Scientist: The surface in question is a patch on PncC, nicotinamide-nucleotide amidohydrolase. Helices give it tyrosines, a tryptophan and a glutamate, and a glycine-rich loop beside them carries a leucine and a lysine. The binder is a 72-residue minibinder with three helices.
Target, PncC (possibly one domain of it): MTEKTLQPTLESLLGQLLRERGWKLATAESCTGGLIADRITDTPGSSEYFLGGFVSYAYEAKVASLGVSWDTLQRYGAVSRETVLEMARGARNALGADVAISVSGIAGPGGGLPQKPVGTTWIGLVTPEGEQAEVFYWKGDRRENKVLSAEQAIKMAIEYLEK
Starting binder: QELTEEEIEKIKKKFKKWIEKNKEVVEEAIEEGDFDGVIDLYFAEKALDIGEDKMFQAYLLLLELIEEYKEQ
How does the starting binder sit on that patch?

Colleague: Helix 2 runs along the target's Tyr59, with the binder's Asp36, Ile39, Asp40 and Phe43 touching it. Helix 3 places the binder's Glu52, Met55, Phe56 and Tyr59 around the target's Trp70, and the loop between these helices lies by Gln74. On helix 1, Glu32 reaches Pro109 and Gly110. The structures, and the direction of each binding change, are computational predictions that no measurement has confirmed.

Scientist: Take the first mutant: lysine in place of Ala44, at the end of helix 2, and methionine in place of Lys46, in the loop after it. How does it do?

Colleague: It comes out behind in the prediction, so the parent sequence stays. Ala44 only brushes the target's Leu113 and Gln115, and Lys46 is equally marginal at Gln74. The mutant's placement on the target is too uncertain to read new contacts from, so the cause stays open. One possibility is that the added lysine sits poorly near the target's Lys116, since like charges repel.

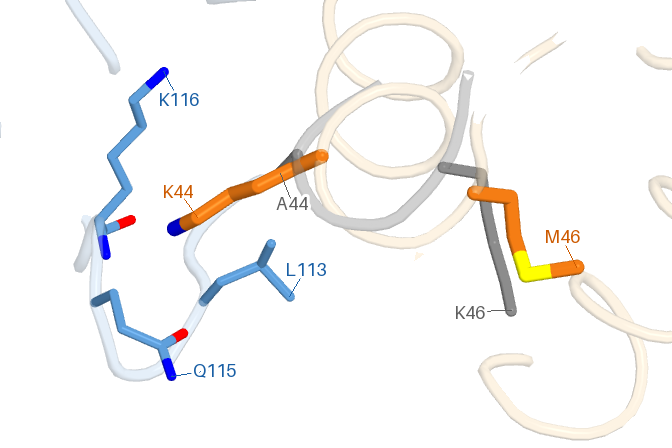
Close-up of lysine in place of Ala44 and methionine in place of Lys46, with old side chains gray, new ones orange and the target's Leu113, Gln115 and Lys116 blue. Only one of the repeated predictions is pictured each time, with dashes for its possible hydrogen bonds; the text goes by what most predictions agree on, which may be fewer bonds.

Scientist: Now helix 3: isoleucine in place of Phe56, together with arginine in place of Tyr59.

Colleague: Predicted binding is reduced, and the parent sequence is kept. Phe56 lies against the target's Glu60 and Trp70. The binder's Tyr59 touches Tyr59, Glu60 and Trp70 of the target and hydrogen-bonds to Glu60. The model gives no trustworthy placement for the mutant. Two aromatic rings are lost beside a tryptophan, which probably costs contact, but the pair can't be separated.

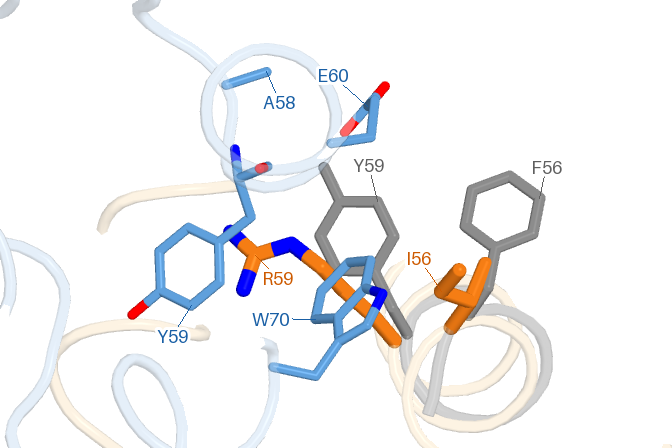
Close-up of arginine in place of Tyr59 and isoleucine in place of Phe56, laid onto the earlier design's pose, near the target's Ala58, Tyr59, Glu60 and Trp70.

Scientist: What about three at once: tryptophan in place of Phe43 on helix 2, leucine in place of Lys46 in the loop, and histidine in place of Phe56 on helix 3?

Colleague: This mutant also comes out behind, and nothing is carried forward. In the parent, Phe43 rests on the target's Tyr59 and Gln74, Phe56 covers Glu60 and Trp70, and Lys46 adds little. No reliable pose shows what replaces those contacts. Tryptophan's extra bulk may be hard to fit at position 43, though any of the three could be responsible.

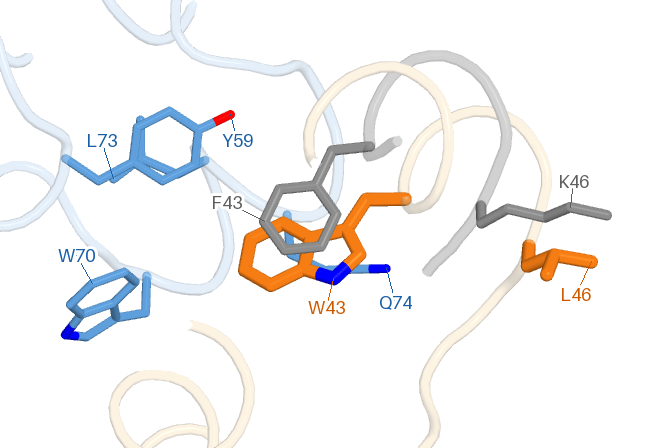
Close-up of tryptophan in place of Phe43 and leucine in place of Lys46, near the target's Tyr59, Trp70, Leu73 and Gln74.

Scientist: Next, glutamate in place of Asp40 on helix 2, with alanine in place of Met55 and arginine in place of Phe56 on helix 3.

Colleague: Predicted binding is improved, and all three mutations enter the parent sequence. Asp40 hydrogen-bonds to the target's Tyr59 and to the backbone of Ala78. Glu40 keeps the bond to Tyr59 and gains a salt bridge with Lys116. Ala55 still touches Trp70 and Gln74, while Arg56 keeps Trp70 but gives up its contact with Glu60. The new charge pairing at Lys116 is a likely contributor, but the three arrive together and none can claim the gain.

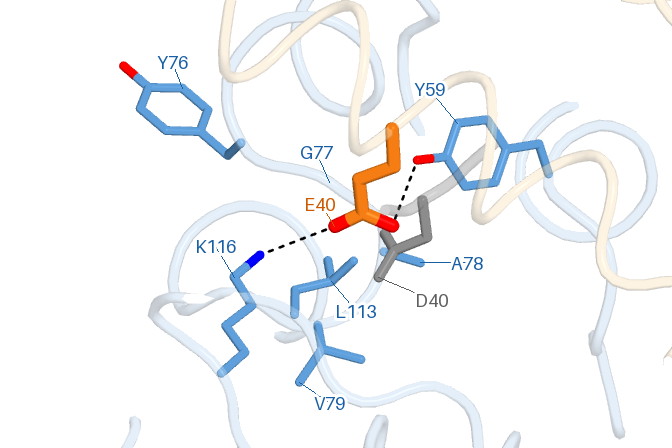
Close-up of glutamate in place of Asp40, near the target's Tyr59, Tyr76, Gly77, Ala78, Val79, Leu113 and Lys116.

Scientist: Then position 55 by itself: methionine in place of Ala55, which restores the starting residue.

Colleague: It comes out behind in the prediction, so alanine stays. Met55 touches Trp70 but no longer Gln74, and the binder's Asp49 loses its salt bridge with the target's Arg75. Arg56 does pick up a salt bridge with Glu60, yet the balance is still unfavorable. Methionine may simply be too large here.

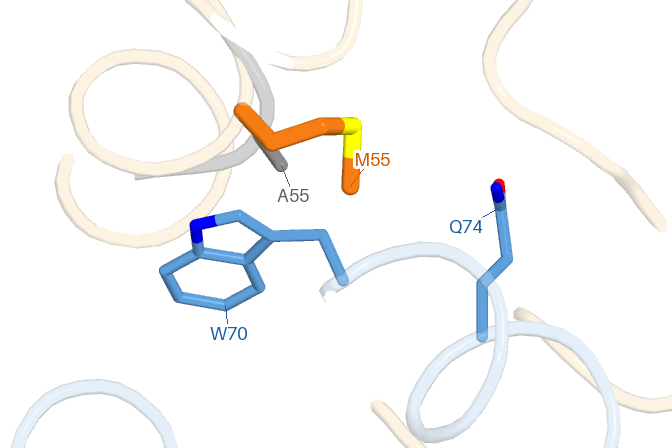
Close-up of methionine in place of Ala55, with the old binder laid onto the new pose, near the target's Trp70 and Gln74.

Scientist: And glutamine in place of the binder's Tyr59, again alone?

Colleague: Predicted binding is greatly reduced, and the tyrosine remains. It lies against the target's Tyr59, Glu60 and Trp70, and the mutant has no dependable pose to compare. Because this mutation stands alone, the loss belongs to it. Glutamine is polar and has no ring, so it likely makes a poor partner for those aromatics.

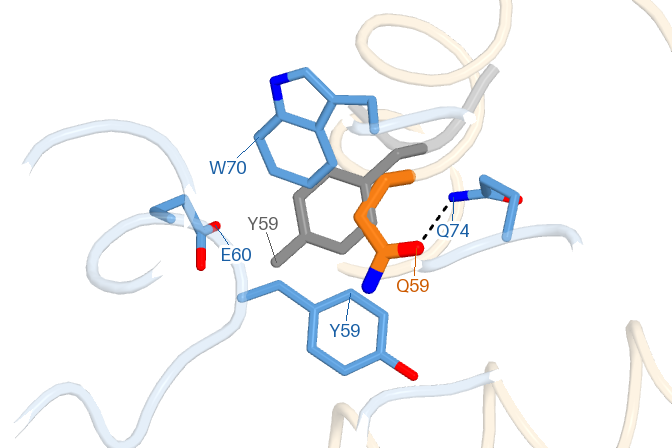
Close-up of glutamine in place of the binder's Tyr59, near the target's Tyr59, Glu60, Trp70 and Gln74.

Scientist: How about isoleucine in place of Glu32 on helix 1, glutamate in place of Asp36 and lysine in place of Leu41, both on helix 2?

Colleague: The mutant falls behind the parent sequence, which is unchanged. Ile32 finds no lasting contact, and Lys41 keeps Leu113 but loses Pro114. Glu36 still hydrogen-bonds to the backbone of the target's Tyr59 and adds Ala58, though it sits near the like-charged Glu60. Nearby, Glu40 loses its salt bridge with Lys116, which may explain part of the drop. The mutations can't be ranked against one another.

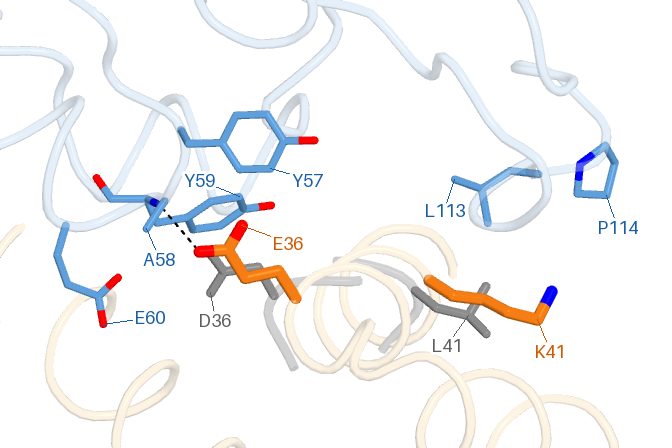
Close-up of glutamate in place of Asp36 and lysine in place of Leu41, near the target's Tyr57, Ala58, Tyr59, Glu60, Leu113 and Pro114.

Scientist: Here glutamate in place of Asp36 returns, with asparagine in place of Glu52 and phenylalanine in place of Arg56 on helix 3.

Colleague: This one comes out far behind, and the parent sequence holds. Glu52 touches the target's Ser69 and Trp70 and hydrogen-bonds to the backbone of Trp70 and Asp71, while Arg56 lies on Trp70. The mutant's pose is too unsure to say what survives. Asparagine is shorter than glutamate and may not reach the same partners, but the blame is shared three ways.

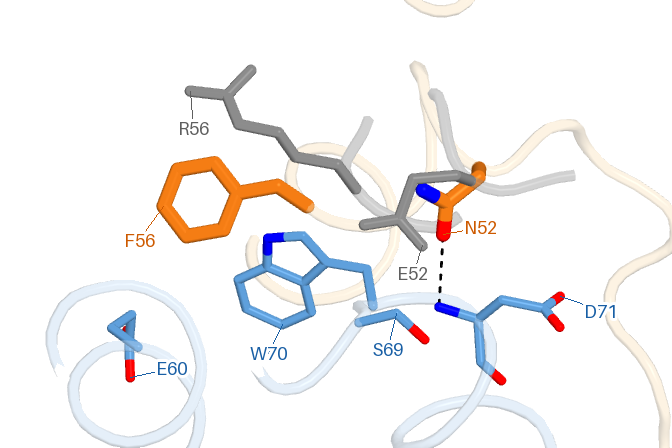
Close-up of asparagine in place of Glu52 and phenylalanine in place of Arg56, near the target's Glu60, Ser69, Trp70 and Asp71.

Scientist: A subtle one in the loop: leucine in place of Ile50.

Colleague: Predicted binding is improved, and Leu50 joins the parent sequence. Ile50 only grazes the target's Gln74, whereas Leu50 settles against it, and the backbone of the binder's Leu48 regains a hydrogen bond to the same residue. The two side chains are equally greasy, so the difference probably lies in shape.

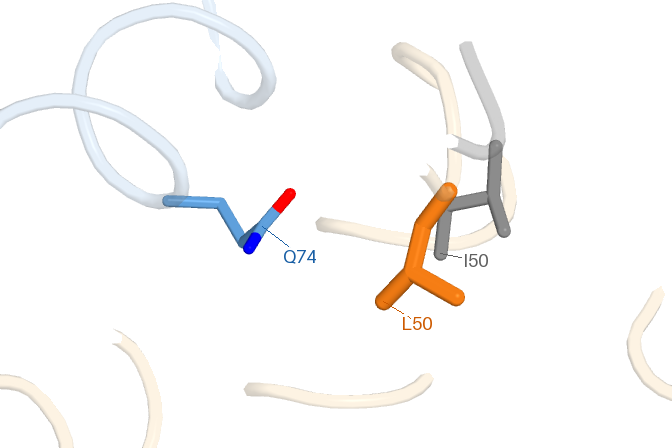
Close-up of leucine in place of Ile50, near the target's Gln74.

Scientist: Glutamate in place of Asp36 once more, now with arginine in place of Lys46.

Colleague: It comes out behind, and neither mutation is kept. Glu36 holds the hydrogen bond to the backbone of the target's Tyr59 and gains contact with Ala58. Position 46 has no steady partner before or after. The contacts therefore don't explain the loss.

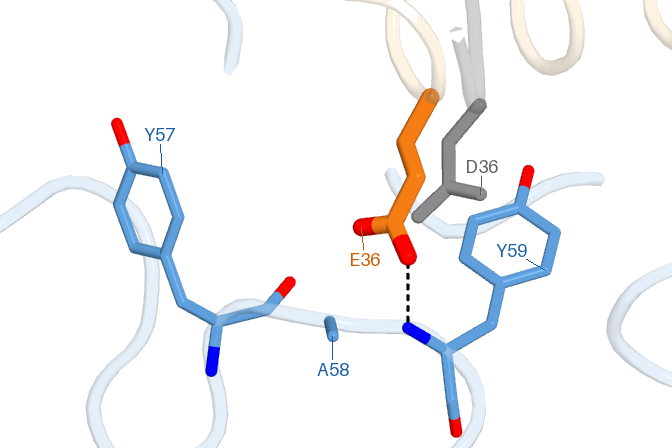
Close-up of glutamate in place of Asp36, near the target's Tyr57, Ala58 and Tyr59.

Scientist: What of methionine in place of Gly37 and serine in place of Ala44, both on helix 2?

Colleague: This mutant comes out ahead in the prediction, and both mutations go forward. Gly37 hardly meets the target's Leu113, while Met37 reaches Ile106 and Gly111. Ser44 has no steady contact, like the alanine before it. A nonpolar side chain against Ile106 is the likelier source of the gain, though the two aren't tested apart.

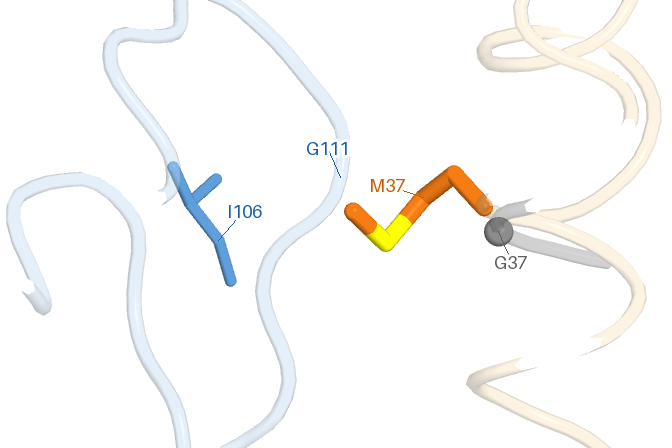
Close-up of methionine in place of Gly37, near the target's Ile106 and Gly111.

Scientist: Aspartate in place of Glu28 on helix 1, with lysine in place of Glu40 on helix 2?

Colleague: Predicted binding is greatly reduced, and the parent sequence stands. Glu28 touches Gly110. Glu40 does much more: it hydrogen-bonds to the target's Tyr59 and to the backbone of Ala78 and Val79, and pairs with Lys116. The mutant has no settled pose. A lysine facing Lys116 would swap attraction for repulsion, a probable cause, although Asp28 may contribute.

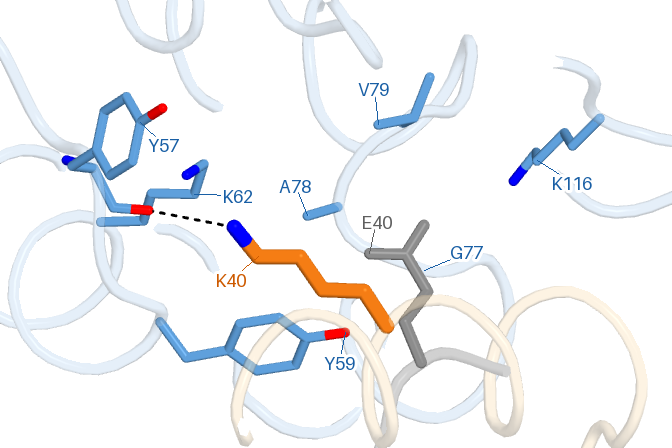
Close-up of lysine in place of Glu40, near the target's Tyr57, Tyr59, Lys62, Gly77, Ala78, Val79 and Lys116.

Scientist: Glutamine in place of Met37, plus tyrosine in place of Phe43?

Colleague: The mutant lands far behind, so Met37 and Phe43 stay. Gln37 keeps Gly111 but loses Ile106, and Tyr43 still rests on Gln74. Around them, Glu40 loses Ala78 and its bond to the Val79 backbone, and Leu50 leaves Gln74. Polar glutamine is probably a weaker match for Ile106, but tyrosine's share is unknown.

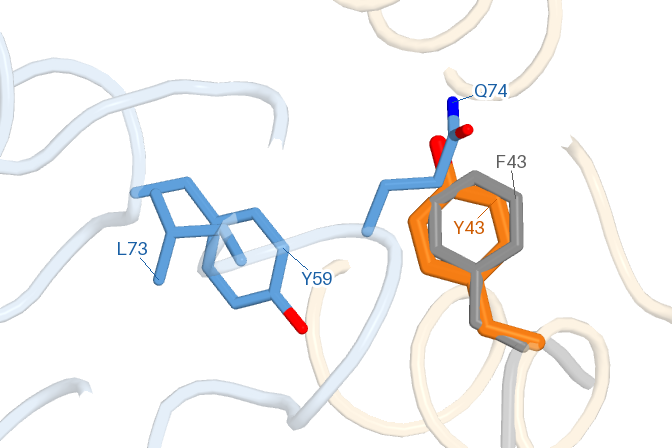
Close-up of tyrosine in place of Phe43, near the target's Tyr59, Leu73 and Gln74.

Scientist: Now leucine in place of Ala29 on helix 1, with glutamate in place of Asp36 and phenylalanine in place of Tyr42 on helix 2.

Colleague: Predicted binding is improved, and all three are carried forward. Leu29 makes a new contact with Gly111, and the binder's Val25 now touches Leu113. Glu36 keeps its hydrogen bond to the backbone of the target's Tyr59 and adds Ala58, while position 42 touches nothing steadily. The extra nonpolar contact from helix 1 plausibly helps, but the credit is shared.

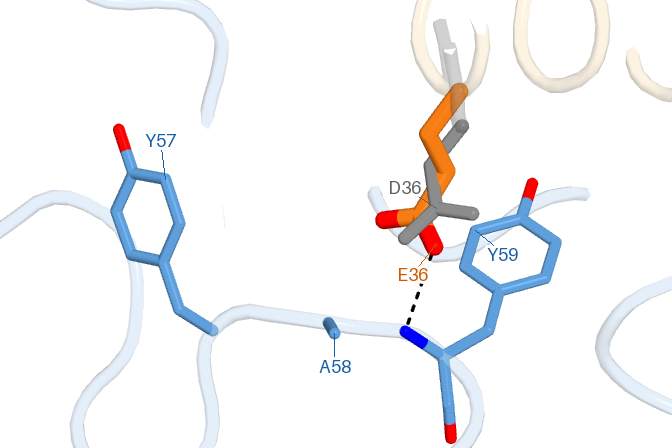
Close-up of glutamate in place of Asp36, near the target's Tyr57, Ala58 and Tyr59.

Scientist: And tyrosine in place of Phe35 on helix 2?

Colleague: Predicted binding is essentially unchanged, and Phe35 is retained. Neither side chain has a steady target contact, which fits the flat result. Val25 does lose Leu113, apparently at little cost.

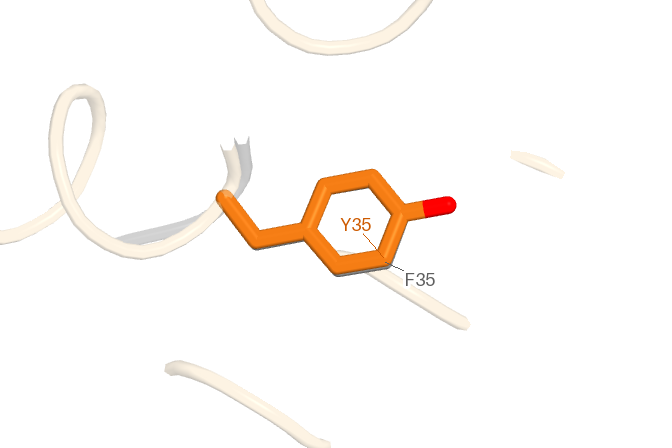
Close-up of tyrosine in place of Phe35, with no target residue close enough to be drawn.

Scientist: Methionine in place of Ala55 again, alone, in this newer parent sequence?

Colleague: It comes out far behind, and alanine is kept. Met55 touches the same Trp70 and Gln74, but other contacts disappear: Val25 with Leu113, Phe43 with Leu73, and Asp49 with Arg75. The larger side chain may be disturbing its surroundings.

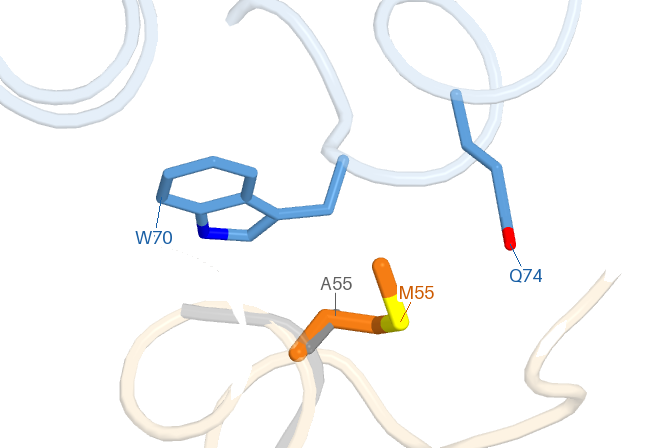
Close-up of methionine in place of Ala55 in the newer parent sequence, with the old binder laid onto the new pose, near the target's Trp70 and Gln74.

Scientist: The same mutation with company: methionine in place of Lys10 on helix 1, arginine in place of Lys46, and methionine in place of Ala55.

Colleague: Predicted binding is again greatly reduced, with nothing adopted. Position 10 is away from the target, and position 46 merely skims Arg75 either way. Met55 retains Trp70 and Gln74, yet Glu40 loses its contacts with Val79. Methionine's size at 55 is the natural suspect, given its results alone.

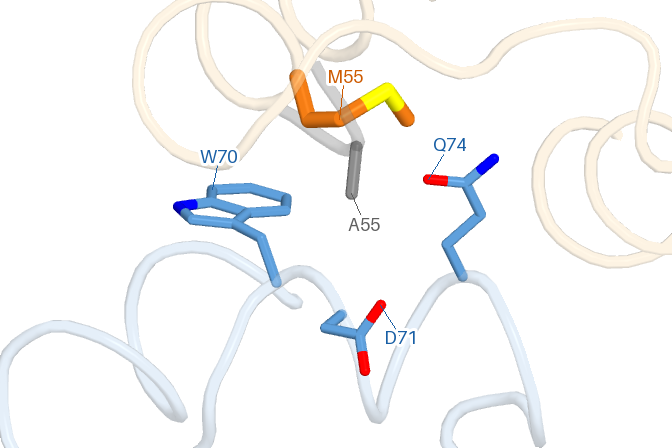
Close-up of methionine in place of Ala55, tested alongside two other mutations, near the target's Trp70, Asp71 and Gln74.

Scientist: Methionine in place of Asn22 on helix 1, proline in place of Ile39 on helix 2, and tyrosine in place of Glu52 on helix 3?

Colleague: This mutant comes out far behind, and the parent sequence remains. Tyr52 keeps Ser69 but loses Trp70 and the hydrogen bonds to the backbone of Trp70 and Asp71. Glu36 also loses its hold on the target's Tyr59. Glu32 gains Pro109 and Gly110, which isn't enough to compensate. Losing glutamate's charged group probably matters, but proline within a helix could do harm too.

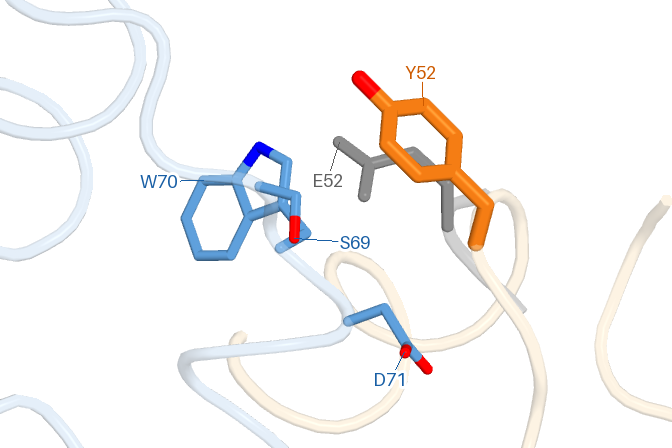
Close-up of tyrosine in place of Glu52, near the target's Ser69, Trp70 and Asp71.

Scientist: Glycine in place of Asp49, in the loop?

Colleague: Predicted binding stays about level, and Asp49 is retained. The salt bridge with Arg75 goes, but the backbone of Gly49 forms a hydrogen bond to Gln74. That exchange may offset the loss.

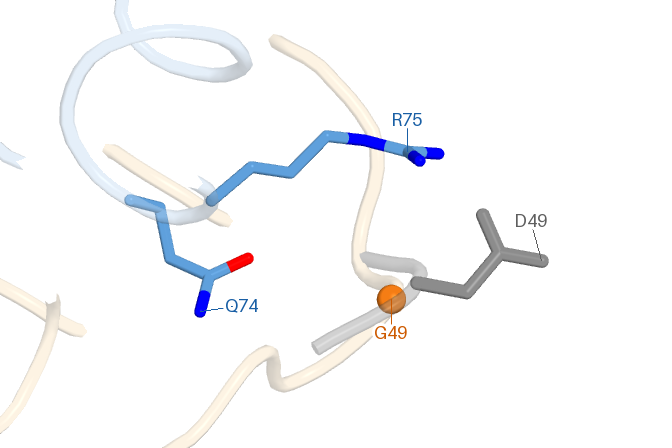
Close-up of glycine in place of Asp49, near the target's Gln74 and Arg75.

Scientist: Which design stands as the best overall?

Colleague: The parent sequence that gained Leu29, Glu36 and Phe42. It also carries Met37, Glu40, Ser44, Leu50, Ala55 and Arg56, and comes out far ahead of the starting binder in the prediction.
Best design: QELTEEEIEKIKKKFKKWIEKNKEVVEELIEEGDFEMVIELFFSEKALDLGEDKARQAYLLLLELIEEYKEQ

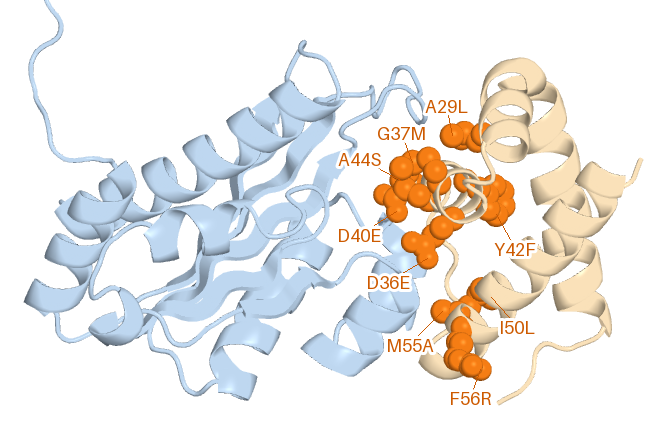
The whole final complex, with the target pale blue, the binder pale orange and the side chains that differ from the start shown as orange spheres.

Scientist: So what does this target want from a binder?

Colleague: The predictions favor an aromatic residue at binder position 59, against the target's Tyr59 and Trp70; glutamine alone there is very costly. They favor a small residue at 55, where methionine loses each time it replaces alanine. Leucine suits 50, beside Gln74.

Other lessons are less certain because mutations came together. Glutamate at 40 looks valuable for reaching Tyr59, the Ala78 and Val79 backbone, and Lys116, so a positive charge there is best avoided. Glutamate at 52 appears to suit the backbone around Trp70, and phenylalanine at 43 has no better replacement among those tried. A nonpolar side chain at 37 seems to suit Ile106, and leucine at 29 may help beside Gly111.

Scientist: And where is there doubt, or freedom?

Colleague: Glutamate at 36 appears in losing and winning mutants alike, so its own effect is unresolved. Arginine at 56 is part of a gain but is never isolated. Positions 35 and 49 tolerate the single changes tried. The broad advice is to match nonpolar and aromatic surfaces, place negative charge near Lys116, and avoid bulk at position 55.